# Reading a nanobody's interface with a cupin domain

The target is a Cupin 2 conserved barrel domain-containing protein.

Target sequence: MSQDEAERKVREWGFNSVFTWTDRPNAHYPPHTHAGLTTHLILQGSLTLTYPDDEEPTKLVCGPGFRLDVDAHRRHEVWIGESGCTYVIGE

Starting nanobody, numbered sequentially along the chain: QVQLQESGGGLVQAGGSLKLSCTASGLTSSLYAMGWFRQIARKKREFVASIDLDYGDINYLDSVKGRFIISRDDAKNTLYLQMNSLKPEDTAVYYCAAQRGVGPPLMVDLYDYWGQGTQVTVSS

Predicted complex (target, then binder):
Amino acid sequence: MSQDEAERKVREWGFNSVFTWTDRPNAHYPPHTHAGLTTHLILQGSLTLTYPDDEEPTKLVCGPGFRLDVDAHRRHEVWIGESGCTYVIGE
Amino acid sequence: QVQLQESGGGLVQAGGSLKLSCTASGLTSSLYAMGWFRQIARKKREFVASIDLDYGDINYLDSVKGRFIISRDDAKNTLYLQMNSLKPEDTAVYYCAAQRGVGPPLMVDLYDYWGQGTQVTVSS
């Protein structure tokens, strides 16, 4: 799936602010929140998500084609895979 | 512990240019990114441009590419936005912002520090 196709798809899902982002290998996003629903459509590489406030937090590994939605105000932590990660963000 | 002060806004005719400045003070040595956002009327703040302070990567909103140029003077702790070929739809309050934590420097929610804003009005 090309970048243009992926961005169009995320806009069709109802997100108005859509952009493609690439993280460097092994980047780490400490626990944080967003004010609204955010979506992430993985194009290349991988990222791993956890919700540290869940009773039994587990790690979810997200690879190409996966749609990751994070609810408004839900605290989450992210690790970028060894090959980096390219994904389309919708908010 | 970071303070941001914008300047350079004003009234300009369509096709004209303005250069915005943002001076940063305080604990600036560990900032991850700096950027410009704008707010049109009662809409949400919109990403305009950013610069990554580690790698120097620059990102632009698609509709301003080729017209706006973000730059930074490290010695002065000053961020600039050169705005050329201005259009009436560029009319907005422009905000300087700084991001301390790691993350995509296009996401408004990841910016920790904000200036008070400077008005840019583009008349036809």

Every structure and binding outcome here is a computed prediction, and none has been measured.

## CDR3 along the target's Phe19 and His34

The first mutant changes the binder's methionine 107 to glutamine and valine 108 to lysine, both in the CDR3 loop. Its predicted binding is about equal to that of the starting design. Met107 lies against the target's Phe19, His34, Thr38 and Ile89, whereas Gln107 keeps only Ile89. Val108 grazes the target's Glu91, and Lys108 finds no steady partner despite its opposite charge. The contacts do not explain why these losses cost so little. The starting design remains the running best.

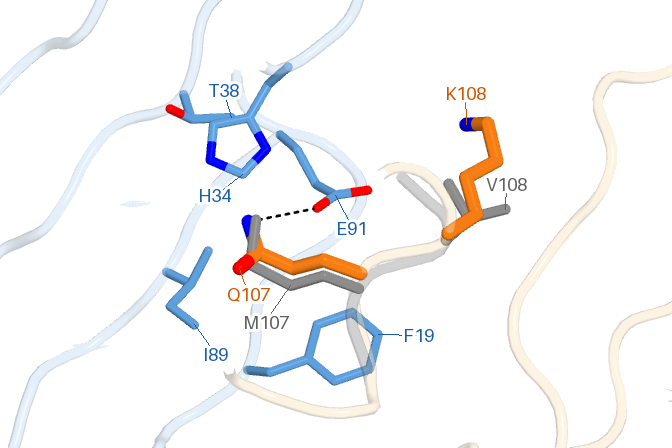
Methionine 107 to glutamine and valine 108 to lysine, with old side chains in gray, new ones in orange, and the target's Phe19, His34, Thr38, Ile89 and Glu91 in blue. Dashes in these pictures mark polar contacts in a single prediction; the description keeps to bonds found in a majority of the models.

Changing proline 104 to arginine is predicted to reduce affinity. Pro104 nestles against the target's Trp21, Tyr29 and Ile89, but the mutant cannot be placed reliably. A compact, nonpolar ring probably suits this hydrophobic patch better than a long, charged chain does.

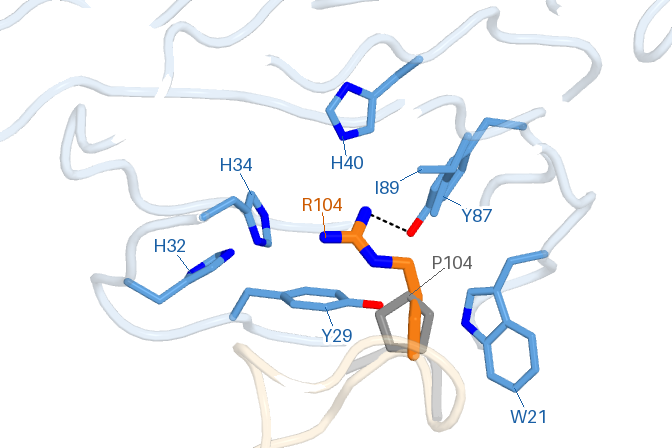
Proline 104 to arginine, among target residues including Trp21, Tyr29 and Ile89.

Changing leucine 106 to glutamine helps predicted binding. Leu106 rests on the target's Phe19 and Trp21, while Gln106 keeps only Phe19, and the binder's Leu110 loses the target's His34. Lost contacts hardly explain a gain, though a polar amide may be more comfortable if this position is partly exposed to water. This mutant becomes the running best.

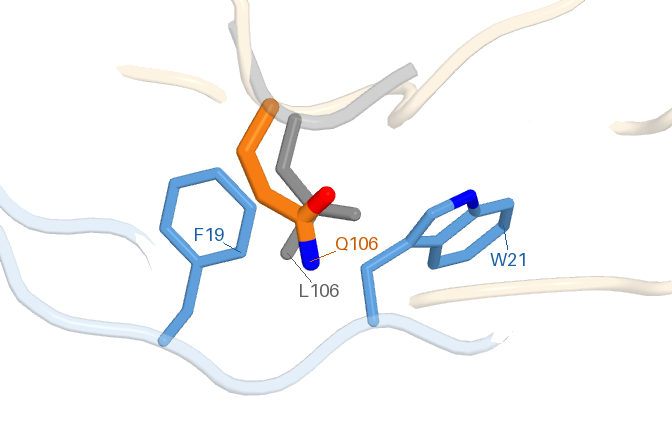
Leucine 106 to glutamine, beside the target's Phe19 and Trp21.

Against the new running best, the leucine 110 to glutamine mutant is predicted to bind far worse. Leu110 now leans on the target's His32, and with glutamine no dependable binding arrangement emerges. The loop may need that packing in this particular sequence, so leucine stays.

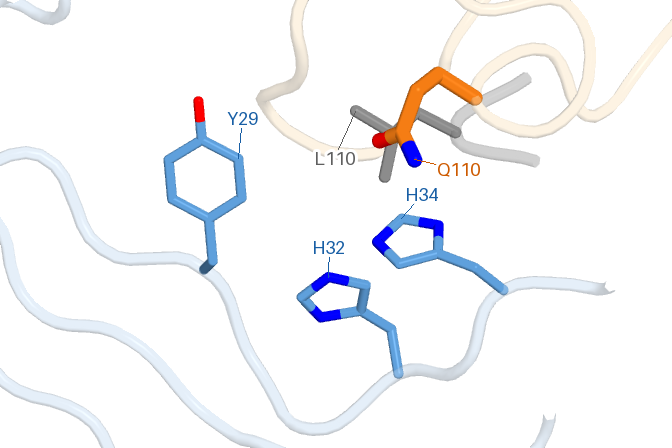
Leucine 110 to glutamine, near the target's Tyr29, His32 and His34.

Together, glutamine 106 to histidine and leucine 110 to phenylalanine lower the expected affinity. The old residues touch the target's Phe19 and His32 respectively, while the mutant's placement is uncertain. Rigid rings may fit less easily than the chains they replace, but neither replacement can be blamed individually.

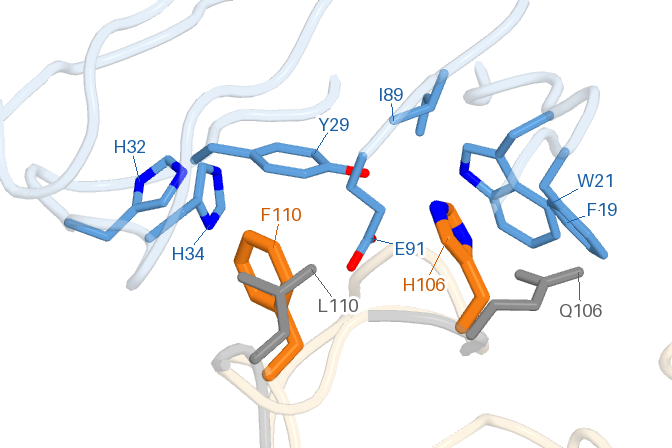
Glutamine 106 to histidine and leucine 110 to phenylalanine, with target residues including Phe19, His32 and His34.

## The first half of CDR3 and the target's Tyr29

Changing proline 104 to glycine greatly hurts modelled binding. In the running best, Pro104 meets the target's Phe19, Trp21, Tyr29 and Ile89, whereas the glycine mutant has no trustworthy bound structure. Glycine removes the ring's packing surface and frees the backbone, and both effects probably matter.

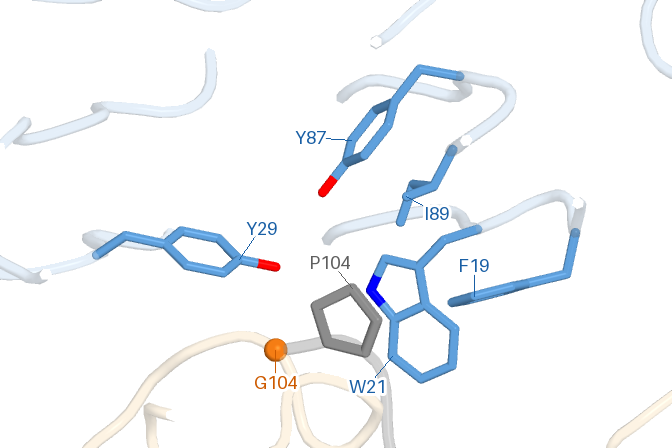
Proline 104 to glycine, facing the target's Phe19, Trp21, Tyr29, Tyr87 and Ile89.

The valine 102 to isoleucine mutant is predicted to bind about as well as the running best. Both branched, nonpolar side chains sit on the target's Tyr29. Elsewhere, binder Asn59 gains contact with target Trp21 and binder Leu110 with target His34, but binder Asp109 approaches the similarly negative target Glu91. These effects may cancel, and the replacement is not carried forward.

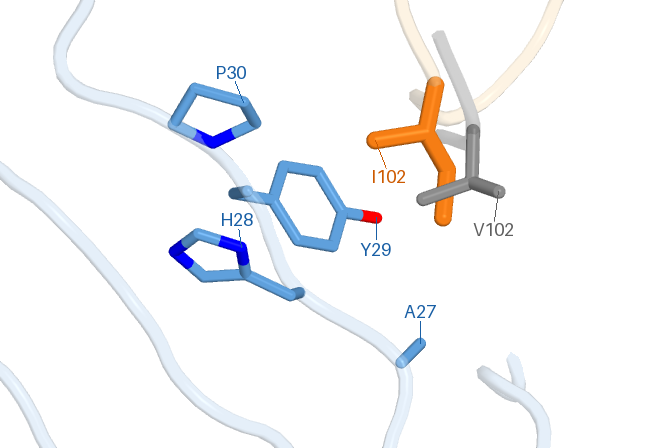
Valine 102 to isoleucine, alongside the target's Ala27, His28, Tyr29 and Pro30.

Changing glutamine 99 to arginine is predicted to enhance affinity. Neither side chain touches the target consistently, so the contacts offer no explanation, although an effect on loop shape or overall charge is possible. The running best now carries Arg99 and Gln106.

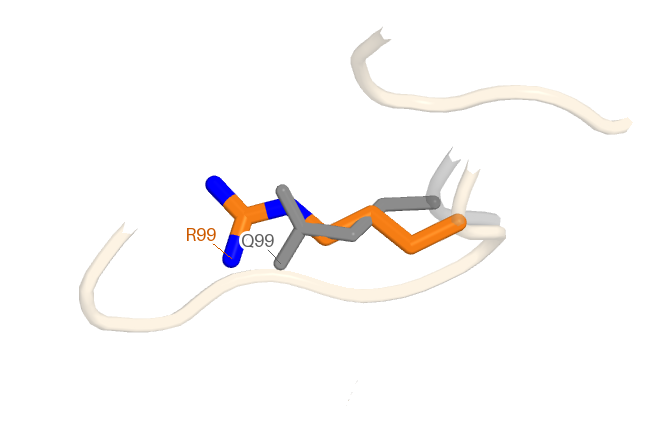
Glutamine 99 to arginine, with no target residue near enough to draw.

Pairing glycine 103 to glutamine with aspartate 109 to serine badly hurts computed binding. Gly103 skims the target's Trp21, Asp23 and Tyr29, while Asp109 rests on the target's His34 and hydrogen-bonds to the backbone of its Ala35. The mutant cannot be positioned with confidence. Crowding at 103 or loss of that hydrogen bond could be responsible.

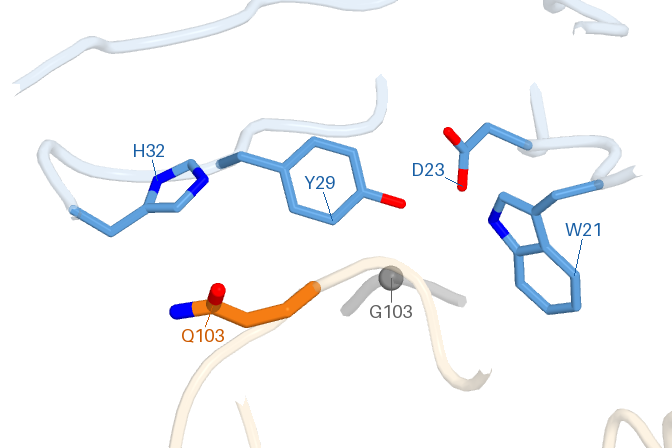
Glycine 103 to glutamine, near the target's Trp21, Asp23, Tyr29 and His32.

Compared with the running best, the proline 104 to aspartate mutant has far worse predicted binding. Proline's contacts with the target's Phe19, Trp21, Tyr29 and Ile89 give way to an uncertain placement. Burying a carboxylate is generally costly, but since arginine and glycine also fare poorly, the likely common cause is losing the rigid, nonpolar ring.

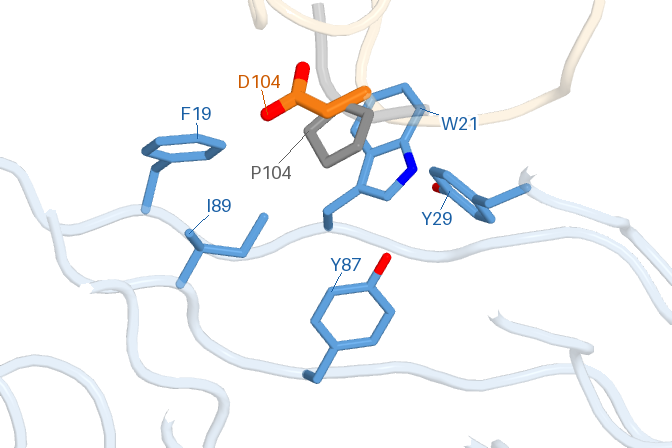
Proline 104 to aspartate, amid the target's Phe19, Trp21, Tyr29, Tyr87 and Ile89.

Changing glycine 103 to serine sharply reduces expected affinity. Serine still brushes the target's Trp21 and Tyr29 but no longer its Asp23, and the binder's Asn59 and Leu110 even gain contact with the target's Trp21 and His34, respectively. These contacts do not account for so large a loss. The loop may need a backbone conformation that only glycine adopts easily.

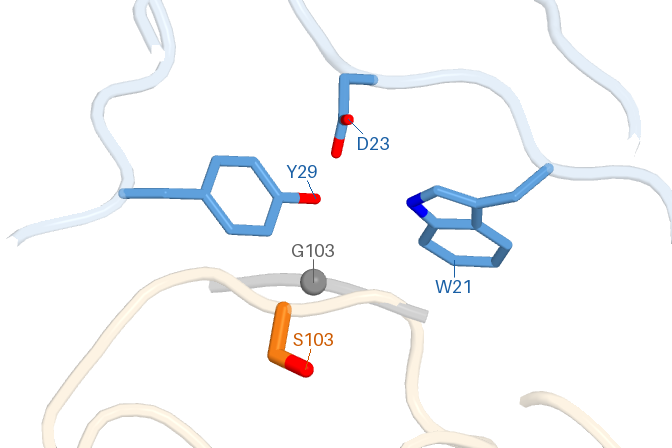
Glycine 103 to serine, next to the target's Trp21, Asp23 and Tyr29.

## Around the target's Ala35 and Arg24

Combining valine 102 to asparagine with aspartate 109 to tyrosine hurts predicted binding severely. Val102 had covered the target's Tyr29, and Asp109 had engaged its His34 and Ala35, but the mutant yields no reliable complex. Either added polarity at 102 or added bulk at 109 might be the cause.

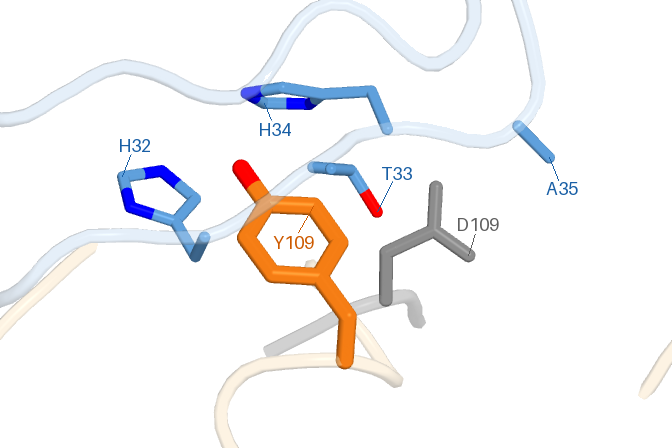
Aspartate 109 to tyrosine, by the target's His32, Thr33, His34 and Ala35.

The mutant with tyrosine 55 to tryptophan and aspartate 109 to leucine is predicted to bind far worse than the running best. Tyr55, in CDR2, lies against the target's Arg24, and where the new side chains settle is unclear. Leucine's side chain cannot hydrogen-bond to the target's Ala35 backbone. Every mutant lacking Asp109 suffers heavily, which suggests that it matters, but each also carries a second replacement.

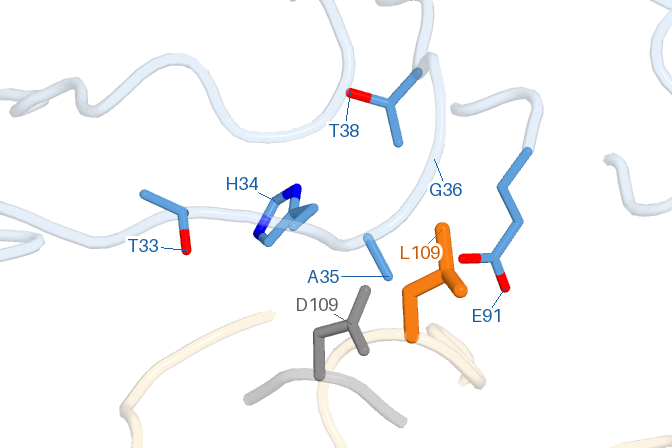
Aspartate 109 to leucine, with target residues including His34, Ala35 and Glu91.

## From the target's Trp21 to its His32 loop

Changing proline 105 to tryptophan reduces modelled affinity. Both residues press against the target's Trp21, but binder Met107 loses target His34 while binder Leu110 picks up target Tyr29. This suggests that the loop shifts even though the local contact survives.

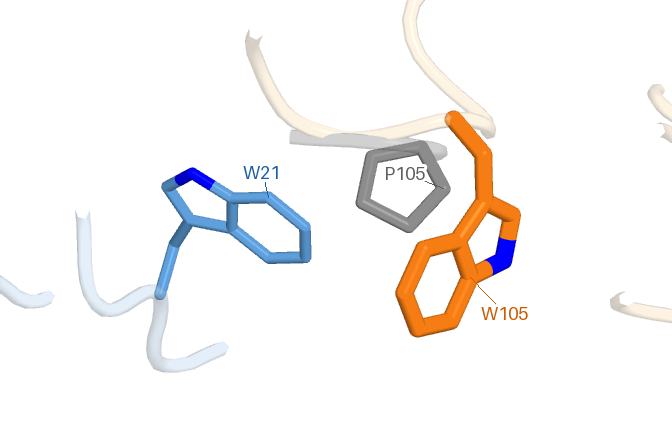
Proline 105 to tryptophan, beside the target's Trp21.

Changing proline 105 to glutamate hurts predicted binding. Glutamate only grazes the target's Trp21, the same shifts occur at binder residues 107 and 110, and binder Pro104 loses the target's Tyr29 and Ile89. Two very different replacements disturb the loop similarly, so Pro105 probably helps hold its shape.

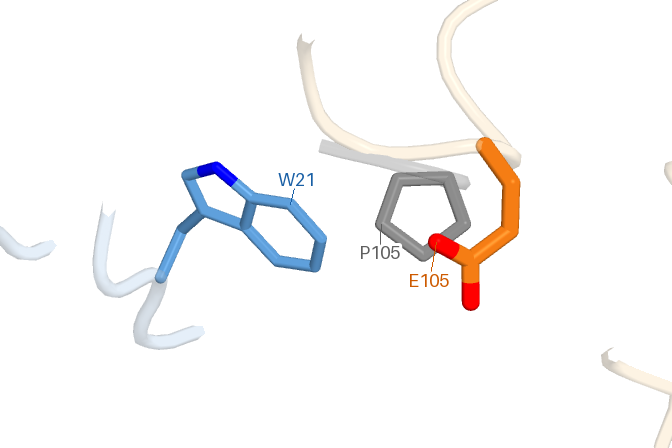
Proline 105 to glutamate, beside the target's Trp21.

The mutant combining valine 102 to isoleucine and leucine 110 to glutamine is predicted to bind far better than the running best, and both replacements are kept. Ile102 stays on the target's Tyr29, while Gln110 trades leucine's contact with target His32 for a hydrogen bond to the backbone of target Thr33. Binder Asn59 gains target Trp21, and binder Asp109 moves its packing from the target's His34 to Ala35, drawing near its Glu91.

Earlier, Ile102 alone made little difference and Gln110 alone was strongly unfavorable, both before Arg99 was present. Ile102, Arg99 or both may position the loop so that the glutamine's amide can reach the target backbone, but no mutant separates these possibilities.

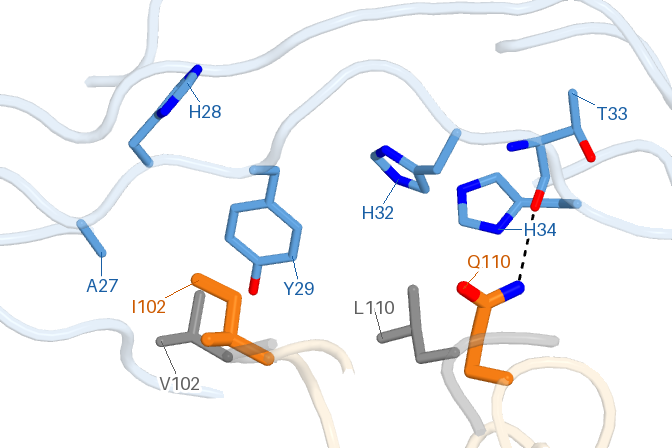
Valine 102 to isoleucine and leucine 110 to glutamine, with target residues including Tyr29, His32, Thr33 and His34.

## The whole interface

The best design overall is: QVQLQESGGGLVQAGGSLKLSCTASGLTSSLYAMGWFRQIARKKREFVASIDLDYGDINYLDSVKGRFIISRDDAKNTLYLQMNSLKPEDTAVYYCAARRGIGPPQMVDQYDYWGQGTQVTVSS

It carries Arg99, Ile102, Gln106 and Gln110, has a confidently modelled interface, and is predicted to bind far better than the start.

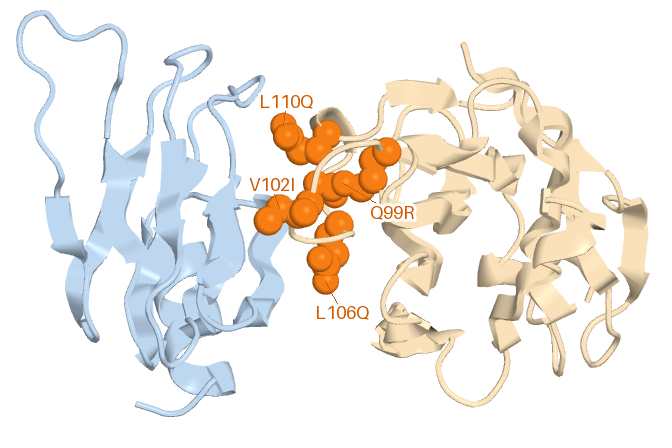
The whole final complex, with the target in pale blue, the binder in pale orange, and side chains that differ from the start as orange spheres.

The predictions favor a compact CDR3 segment against the target's aromatic Phe19, Trp21 and Tyr29. On the binder, that means a branched, nonpolar residue at 102, glycine at 103, and prolines at 104 and 105. Glutamine is preferred to leucine at 106, and arginine to glutamine at 99, while 107 and 108 appear more tolerant.

They also favor polar residues that hydrogen-bond to the target's loop backbone: Asp109 to target Ala35, and Gln110 to target Thr33, the latter seen only alongside Ile102 and Arg99. In CDR2, Asn59 touches the target's Trp21, while Tyr55 packing and an Asp57 salt bridge hold its Arg24, though none of these is tested alone.

The models argue against replacing either proline, adding a side chain at 103 and, less certainly, giving up Asp109. They also caution against dismissing a replacement after seeing it in only one sequence.